A site that mixes greasy side chains with arginines poses a double problem: a binder must shield the nonpolar surface from water while leaving the charges solvated or paired. The largely helical site considered here, on an alpha/beta fold hydrolase from an Anaerolineae bacterium, was of that kind.

The target sequence, possibly one domain of the protein: MTEQDKEVDTNPPREYHGRMEDNHSQFDTIDLAYAEAGAGEPLVFIHGLGGSRADWELQVPSLAPPYRVITPDLRGHGLSPKPAGPYRIELFAADVAMLLRRIVARPAHVVGLSLGGAVAQQLALDAPDLVRSLVLVNTAARFMSAGWRKRLMGVRRFAATYLGGMQAVAEDVAQQLFPRLEQAALRSEAVQRLTANDPRTYRDSLMAVARFDSTDRLSSIACPTLVISGDQDYAVPMAAKRHLAEQIPNSKLVVIPHSGHATPADQPEAFNEALLTFLREAS

The starting minibinder, 63 residues long: NPYFDKLKYYLPPEDLELMSGVYDDLEANPDGAKELKELKKILSFLIKGYEAMAAAGLDTDDD

Structure prediction before any mutation:
């Protein structure tokens, strides 16, 4: 009894009623560059605006032995293709979904920071079969919801890519991520990495973040979810992170002390511990 | 809007839409006057930069 009865390799073909009822959800996806390490359940880390898979360098050694860690470069970033815009979070999510359908045999744990948190939310909404659990780091359901001051800061950064190029943007962003004197090495490395971005795709990605809004869909995220906040993250307010944890049904919030927007880099031990604790429970 | 009438020759429509949305929200908000003044300075600076590049014969489409 095997299951020979299920067997049957010769089962008749299933009827297919696939039809694209909604053309605006169809995306031209690309093959993302990525790295992987370890074995076991798949664990995907999705970087933020202007980042790359290298942003997870302090996570990979701690997570790779217990998990198969997968770190893609998003569209327009790192070593991935940089096609013309416009970009949307749905498009980033479709790229990640295509990657996961190709390389993993089971649902993945998905970690997303900032822009990557929006991508992770959208992935859980569009392809819930791919997402075993969700970790949302310093991110929001809507980035422009706090009012015009944050929108003006986004416009200033957008304008700076035209006027001062990526060097000026990189210096400003790195200072905001790593403002303390003892963080000078982190800040210098962030400048180098951010300066390497293409200003056009950086702007396209910034616009994708600005347009994202999952506020009315959070209750549809069914998988176990962890929301992680640095207590000094001034880019995404605490209220936005509490809103995620309040609206996603199976979720909880963890606040990391003495951490800004780049929590995986500025408090890596506390971040890795909180992440590992959650992943063991969600496995 | 005099800023976006000029910027439409230099920026994609999606970028214009975002910037004009911020402008309109600040203009409609009685508490947004300081921020609107700052946005106008940024937009003016961006316009002057693009107009200077065009006058010098530099290609503004180049990535």
């Amino acid at each position: 009894m095997t299951e020979q009865d299920k067997e049957v390799d010769t089962n008749p073909p299933r009827e297919y009623h696939g039809r694209m009822e909604d053309n605006h959800s169809q995306f031209d996806t690309i093959d993302l560059a990525y790295a992987e390490a370890g074995a076991g359940e798949p664990l995907v880390f999705i970087h933020g605006l202007g980042g790359s898979r290298a942003d997870w360098e302090l996570q990979v050694p701690s997570l790779a032995p217990p998990y198969r860690v997968i770190t893609p470069d998003l569209r327009g970033h790192g070593l991935s293709p940089k096609p013309a815009g416009p970009y949307r979070i749905e498009l980033f999510a479709a790229d990640v979904a295509m990657l996961l359908r190709r390389i993993v045999a089971r649902p993945a744990h998905v970690v997303g920071l900032s822009l990557g948190g929006a991508v992770a939310q959208q992935l859980a909404l569009d392809a819930p079969d791919l997402v075993r659990s969700l970790v949302l780091v310093n991110t929001a359901a809507r980035f422009m919801s706090a009012g015009w001051r944050k929108r003006l800061m986004g416009v200033r950064r957008f304008a700076a890519t035209y006027l001062g190029g990526m060097q000026a943007v990189a210096e400003d962003v790195a200072q905001q991520l790593f403002p303390r004197l003892e963080q000078a090495a982190l800040r210098s490395e962030a400048v180098q990495r951010l300066t390497a971005n293409d200003p056009r795709t950086y702007r396209d990605s910034l616009m994708a973040v600005a347009r994202f809004d999952s506020t009315d869909r959070l209750s549809s995220i069914a998988c176990p979810t962890l929301v992680i906040s640095g207590d000094q993250d001034y880019a995404v307010p605490m209220a936005a992170k509490r809103h995620l944890a309040e609206q996603i049904p199976n979720s909880k919030l963890v606040v990391i002390p003495h951490s800004g927007h780049a929590t995986p880099a500025d408090q890596p031990e506390a971040f890795n511990e909180a992440l590992l604790t959650f992943l063991r429970e969600a496995s | 809007n005099p800023y976006f009438d000029k910027l439409k020759y230099y920026l994609p429509p999606e970028d214009l839409e975002l910037m004009s949305g911020v402008y309109d929200d600040l203009e409609a908000n009685p508490d947004g006057a300081k921020e609107l003044k700052e946005l106008k300075k940024i937009l003016s600076f961006l316009i002057k930069g693009y107009e200077a590049m065009a006058a010098a014969g530099l290609d503004t489409d180049d990535d």

All structures and binding outcomes here were predicted, not measured. Each round mutated the working design, meaning the best binder so far, and ranked the variant against it.

Round 1 changed Met19 to Phe in the binder's second helix, with Glu35 to Arg and Leu46 to Lys in its third. The starting design could not be placed reliably on the target, so its contacts were unknown. Predicted binding was weaker. The variant's placement was also uncertain, but added positive charge may have suited an arginine-rich site poorly.

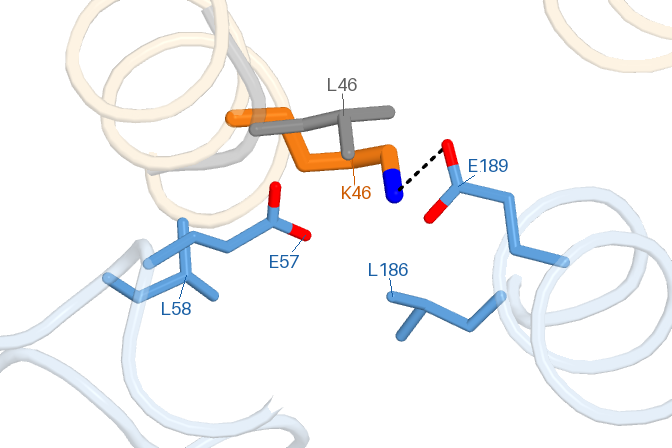
Leu46 to Lys (old side chain gray, new orange, target blue), with the old binder overlaid on the new pose near target Glu57, Leu58, Leu186 and Glu189. These views use one predicted model apiece and draw its polar contacts as dashes; the text counts only contacts that most of the models share.

Round 2 changed Asn29 to Asp, turning an amide into a similarly sized acid in the loop after the second helix. Predicted binding was about the same, and with no dependable pose to interpret, the mutation was set aside.

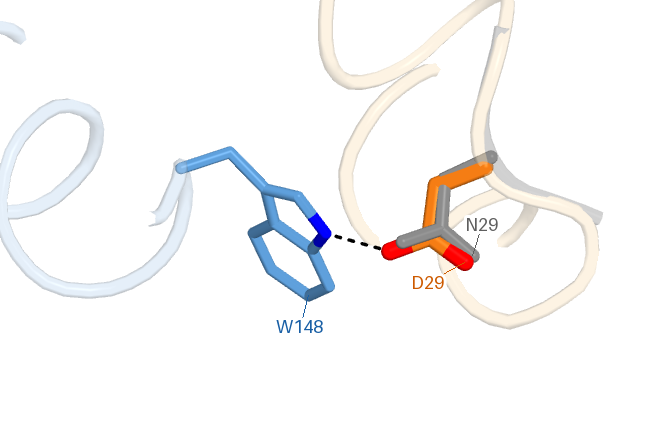
Asn29 to Asp beside target Trp148, with the old binder overlaid on the new pose.

Round 3 combined Leu11 to Tyr, in the loop before the second helix, with Phe45 to Met and Leu46 to Val in the third. The predicted effect was negative. No contacts could be assigned, though trimming adjacent hydrophobic side chains may have cost packing surface.

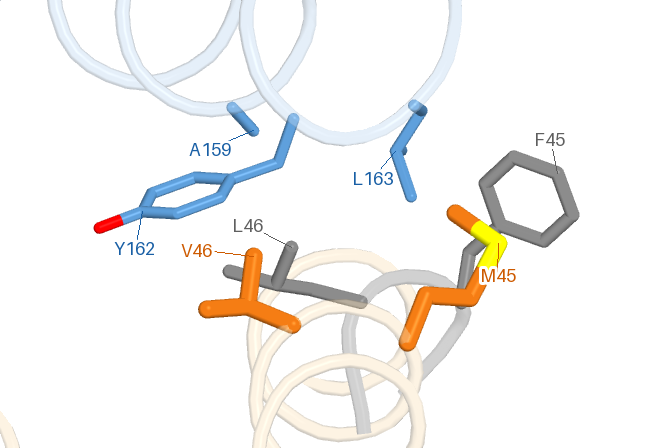
Phe45 to Met and Leu46 to Val, with target Ala159, Tyr162 and Leu163.

Round 4 made a single mutation in the second helix, Leu26 to Glu. The variant was predicted to bind more weakly. Its pose was unresolved, but the result suggested a position better served by hydrocarbon than by a carboxylate, which is costly to remove from water.

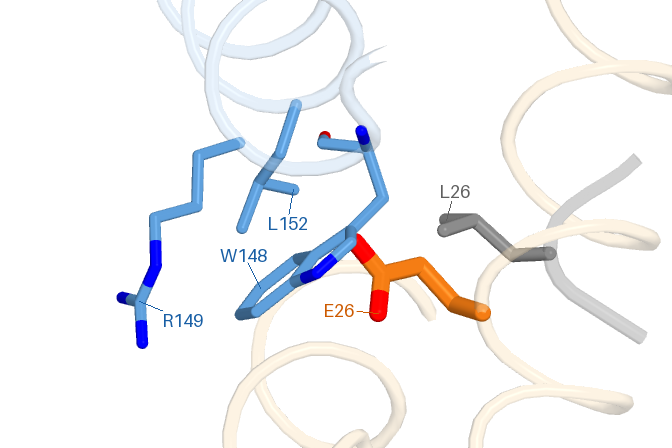
Leu26 to Glu, with target Trp148, Arg149 and Leu152.

Round 5 put a charge into the third helix by changing Leu39 to Arg. Predicted binding weakened. Without a trustworthy complex, harm to the interface could not be distinguished from harm to the binder's own fold.

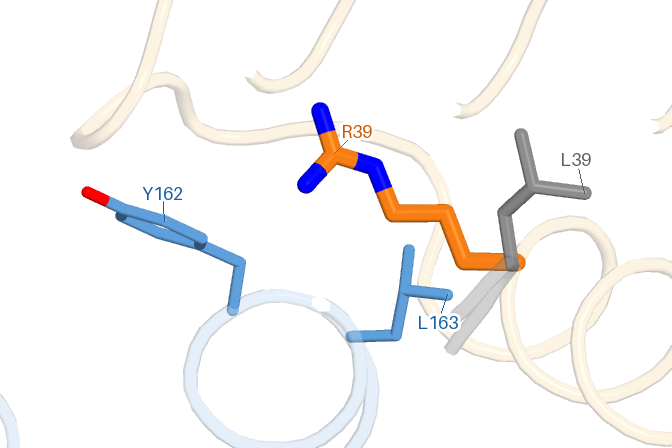
Leu39 to Arg near target Tyr162 and Leu163, with the old binder overlaid on the new pose.

Round 6 gave the second helix two aromatic rings, through Glu14 to Trp and Val22 to Tyr. The predicted effect was negative. Crowding was a plausible cause, though no reliable contacts confirmed it.

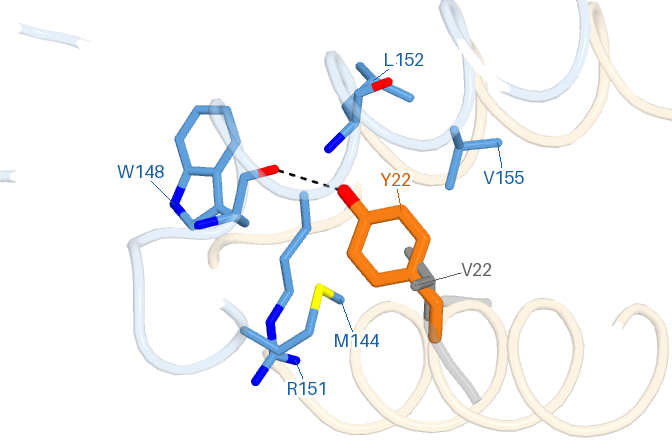
Val22 to Tyr, with target Met144, Trp148, Arg151, Leu152 and Val155.

Round 7 changed Val22 to Ala in the second helix, Asn29 to Asp in the following loop, and Ile42 to Ser in the third helix. This variant was predicted to bind more weakly, so the starting sequence remained the working design. The pose stayed uncertain, but shrinking two branched side chains may have left gaps in the packing.

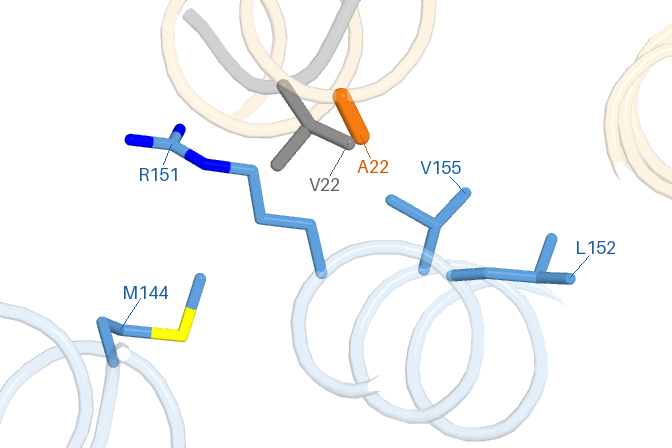
Val22 to Ala, with target Met144, Arg151, Leu152 and Val155.

Round 8 changed Leu26 to Ile in the second helix, together with Asp59 to Pro and Asp63 to Asn in the tail. Predicted binding was stronger, and all three were carried forward.

The binder now had a credible pose. Its Ile26 lay against target Trp148 and Leu152, its Pro59 made no consistent contact, and its Asn63 only grazed target Arg200. A better nonpolar fit or a stiffer, less acidic tail could have contributed, but the round did not separate them.

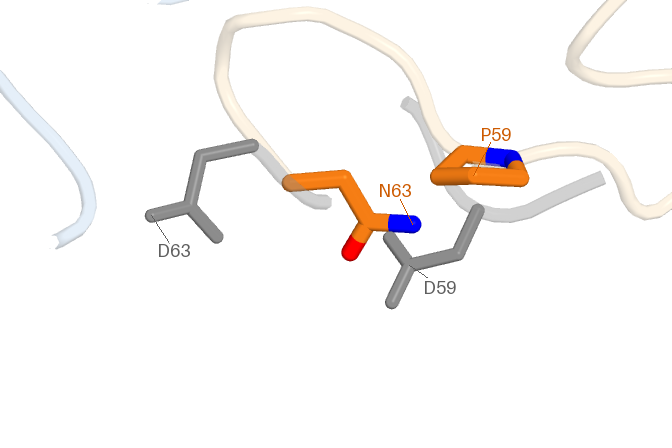
Asp59 to Pro and Asp63 to Asn, with the old binder overlaid on the new pose and no target residue near enough to draw.

Round 9 applied Asn29 to Asp to this new working design, where the loop asparagine rested on target Trp148. The variant was predicted to bind much more tightly, and the mutation was kept.

Asp29 retained that packing and added a hydrogen bond to the tryptophan, whose ring NH is a good donor for a carboxylate. Binder Val22 and Asp25 gained contacts with target Leu152 and Trp148, respectively, while binder Met53 lost contact with target Tyr162. The same mutation had made little difference in round 2, suggesting that it paid off only once the binder was well seated.

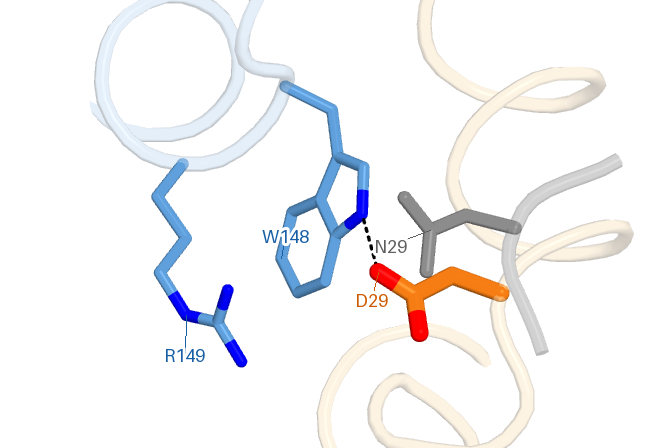
Asn29 to Asp, with target Trp148 and Arg149.

Round 10 changed Leu18 to Phe in the second helix, where leucine had only brushed target Met144, Met207, Ala210 and Arg211. The predicted effect was positive, and Phe18 joined the working design. Its ring settled against target Arg151, Val155, Met207 and Ala210, probably filling a largely nonpolar hollow that leucine had occupied loosely.

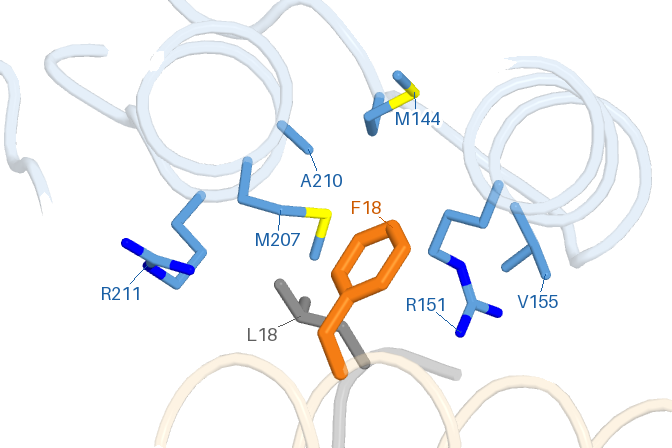
Leu18 to Phe, with target Met144, Arg151, Val155, Met207, Ala210 and Arg211.

Round 11 combined Pro12 to Tyr, Ile26 to Trp and Glu38 to Tyr. The loop proline had lightly touched target Pro86, the isoleucine had covered target Trp148 and Leu152, and the third-helix glutamate had formed a salt bridge with target Arg156. Predicted binding was much weaker, and the variant was dropped. It had no reliable pose, perhaps because of the added bulk, the lost charge pair, or both.

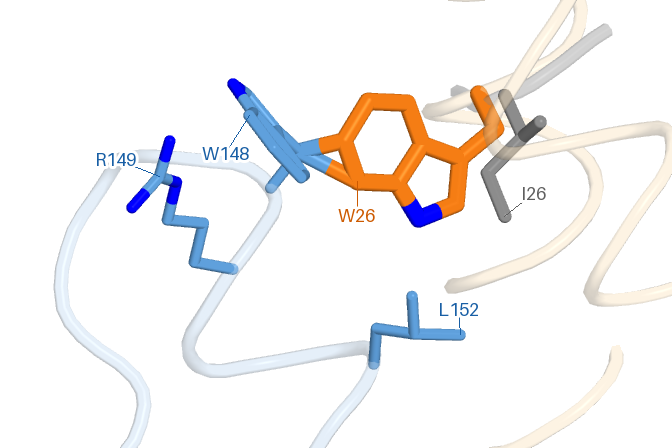
Ile26 to Trp, with target Trp148, Arg149 and Leu152.

Round 12 changed Asp31 to Glu, lengthening a loop residue that just reached target Arg149. Predicted binding was essentially unchanged, and Asp31 stayed. Glutamate made the same marginal contact, so the extra reach apparently offered little.

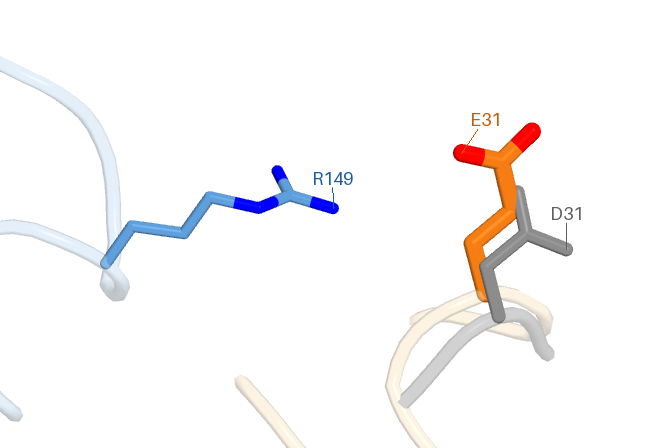
Asp31 to Glu beside target Arg149.

Round 13 changed Leu39 to Phe, where the third helix leaned on target Leu152. The variant was predicted to bind more weakly, and leucine was retained. The ring contacted target Val155 as well as Leu152, so contacts alone did not explain the loss. Taken with round 5, this suggested that both leucine's shape and its nonpolar character mattered.

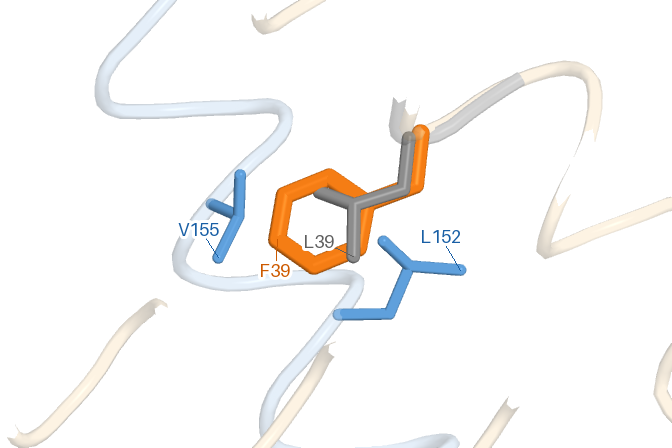
Leu39 to Phe, with target Leu152 and Val155.

Round 14 paired Gly49 to Val in the third helix with Asp62 to Lys in the tail. Neither original residue had a lasting contact with the target. Predicted binding was much stronger, and both mutations were kept.

Val49 now packed against target Tyr162, while Lys62 found no regular partner. Binder Asp61 came close to target Asp204, a potentially repulsive pairing. Covering the tyrosine ring was a plausible source of the gain, but the tail's altered charge could also have helped, and neither mutation was tested alone.

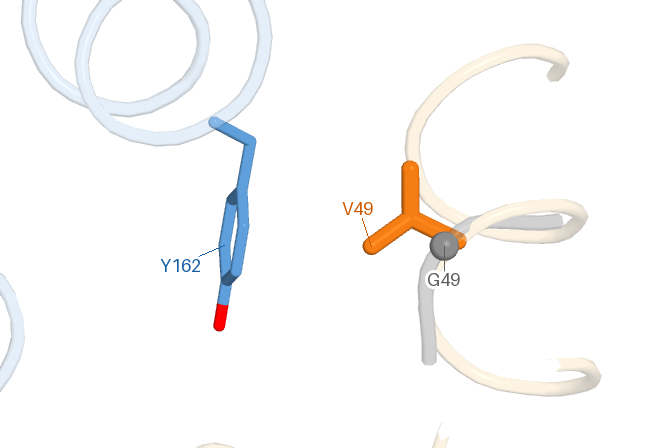
Gly49 to Val beside target Tyr162.

Round 15 changed Asp15 to Asn and Ile26 to Leu, both in the second helix. The aspartate had lain against target Met207 and formed a salt bridge with target Arg211, while the isoleucine had touched target Trp148 and Leu152. The predicted effect was roughly neutral, and the working design stood.

Asn15 kept the packing and hydrogen-bonded to the arginine, perhaps compensating for the lost salt bridge. Leu26 reached only target Trp148, against which binder Asp29 no longer packed. This tolerance of leucine was a further reason not to credit round 8 to isoleucine alone.

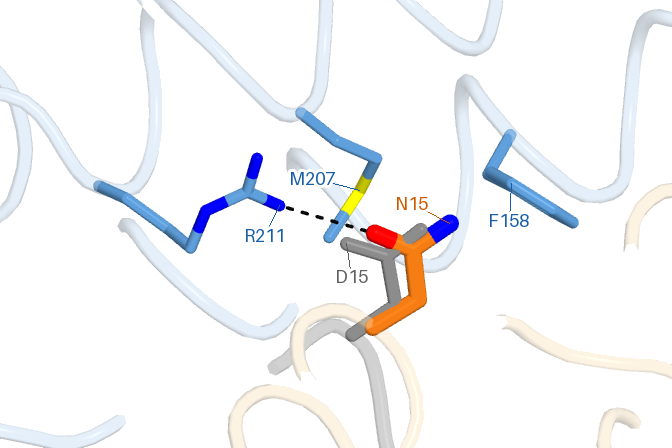
Asp15 to Asn, with target Phe158, Met207 and Arg211.

Round 16 combined Pro2 to Lys in the first helix with Asp15 to Asn and Met19 to Phe in the second. The proline had no stable target contact, the aspartate engaged target Met207 and Arg211, and the methionine rested on target Phe158. Predicted binding was about level, and none was kept.

Lys2 remained unengaged, Asn15 again traded the salt bridge for a hydrogen bond, and Phe19 spread over target Val155, Phe158 and Met207. The wider contact either added little or was offset by the other mutations.

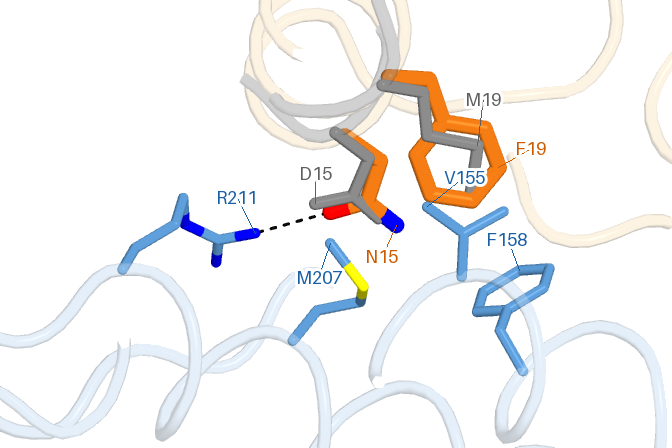
Asp15 to Asn and Met19 to Phe, with target Val155, Phe158, Met207 and Arg211.

The best design in the series came from round 14. It carried Leu18 to Phe, Leu26 to Ile, Asn29 to Asp, Gly49 to Val, Asp59 to Pro, Asp62 to Lys and Asp63 to Asn. Its interface was confidently modelled, and it was predicted to bind far more tightly than the start.

Its sequence: NPYFDKLKYYLPPEDLEFMSGVYDDIEADPDGAKELKELKKILSFLIKVYEAMAAAGLPTDKN

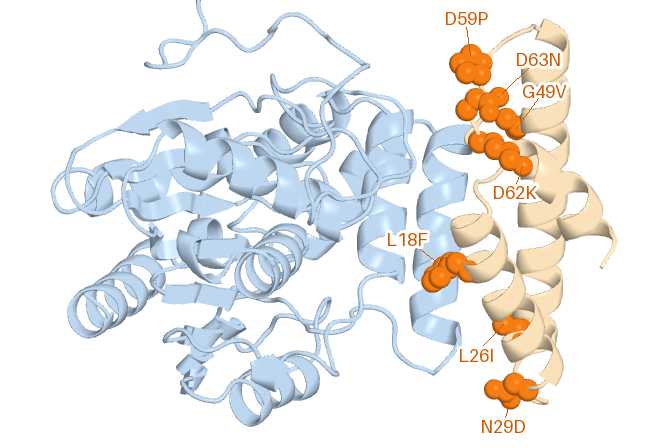
The whole final complex, with the target pale blue, the binder pale orange and the side chains that differ from the start as orange spheres.

Overall, the predictions favored a nonpolar face on the binder's second and third helices. That meant an aromatic ring at position 18 against target Met207 and Ala210, and medium-sized aliphatic side chains at 22, 26 and 39 around target Leu152. In the best model, binder Phe45, Leu46, Val49, Tyr50 and Met53 also gathered around target Tyr162.

The favored design supplied polar partners too, most clearly a carboxylate at binder position 29 to accept a hydrogen bond from target Trp148. Binder Asp15, Asp25, Glu38 and Asp61 paired with target Arg211, Arg151, Arg156 and Arg203, respectively, although a neutral amide appeared adequate at 15.

The predictions disfavored glutamate at binder position 26 and either arginine or phenylalanine at 39. Less certainly, because the mutations came in groups, they argued against large rings at 22 and 26, positive charge at 35 and 46, trimming the hydrophobic face, and giving up the acid at 38.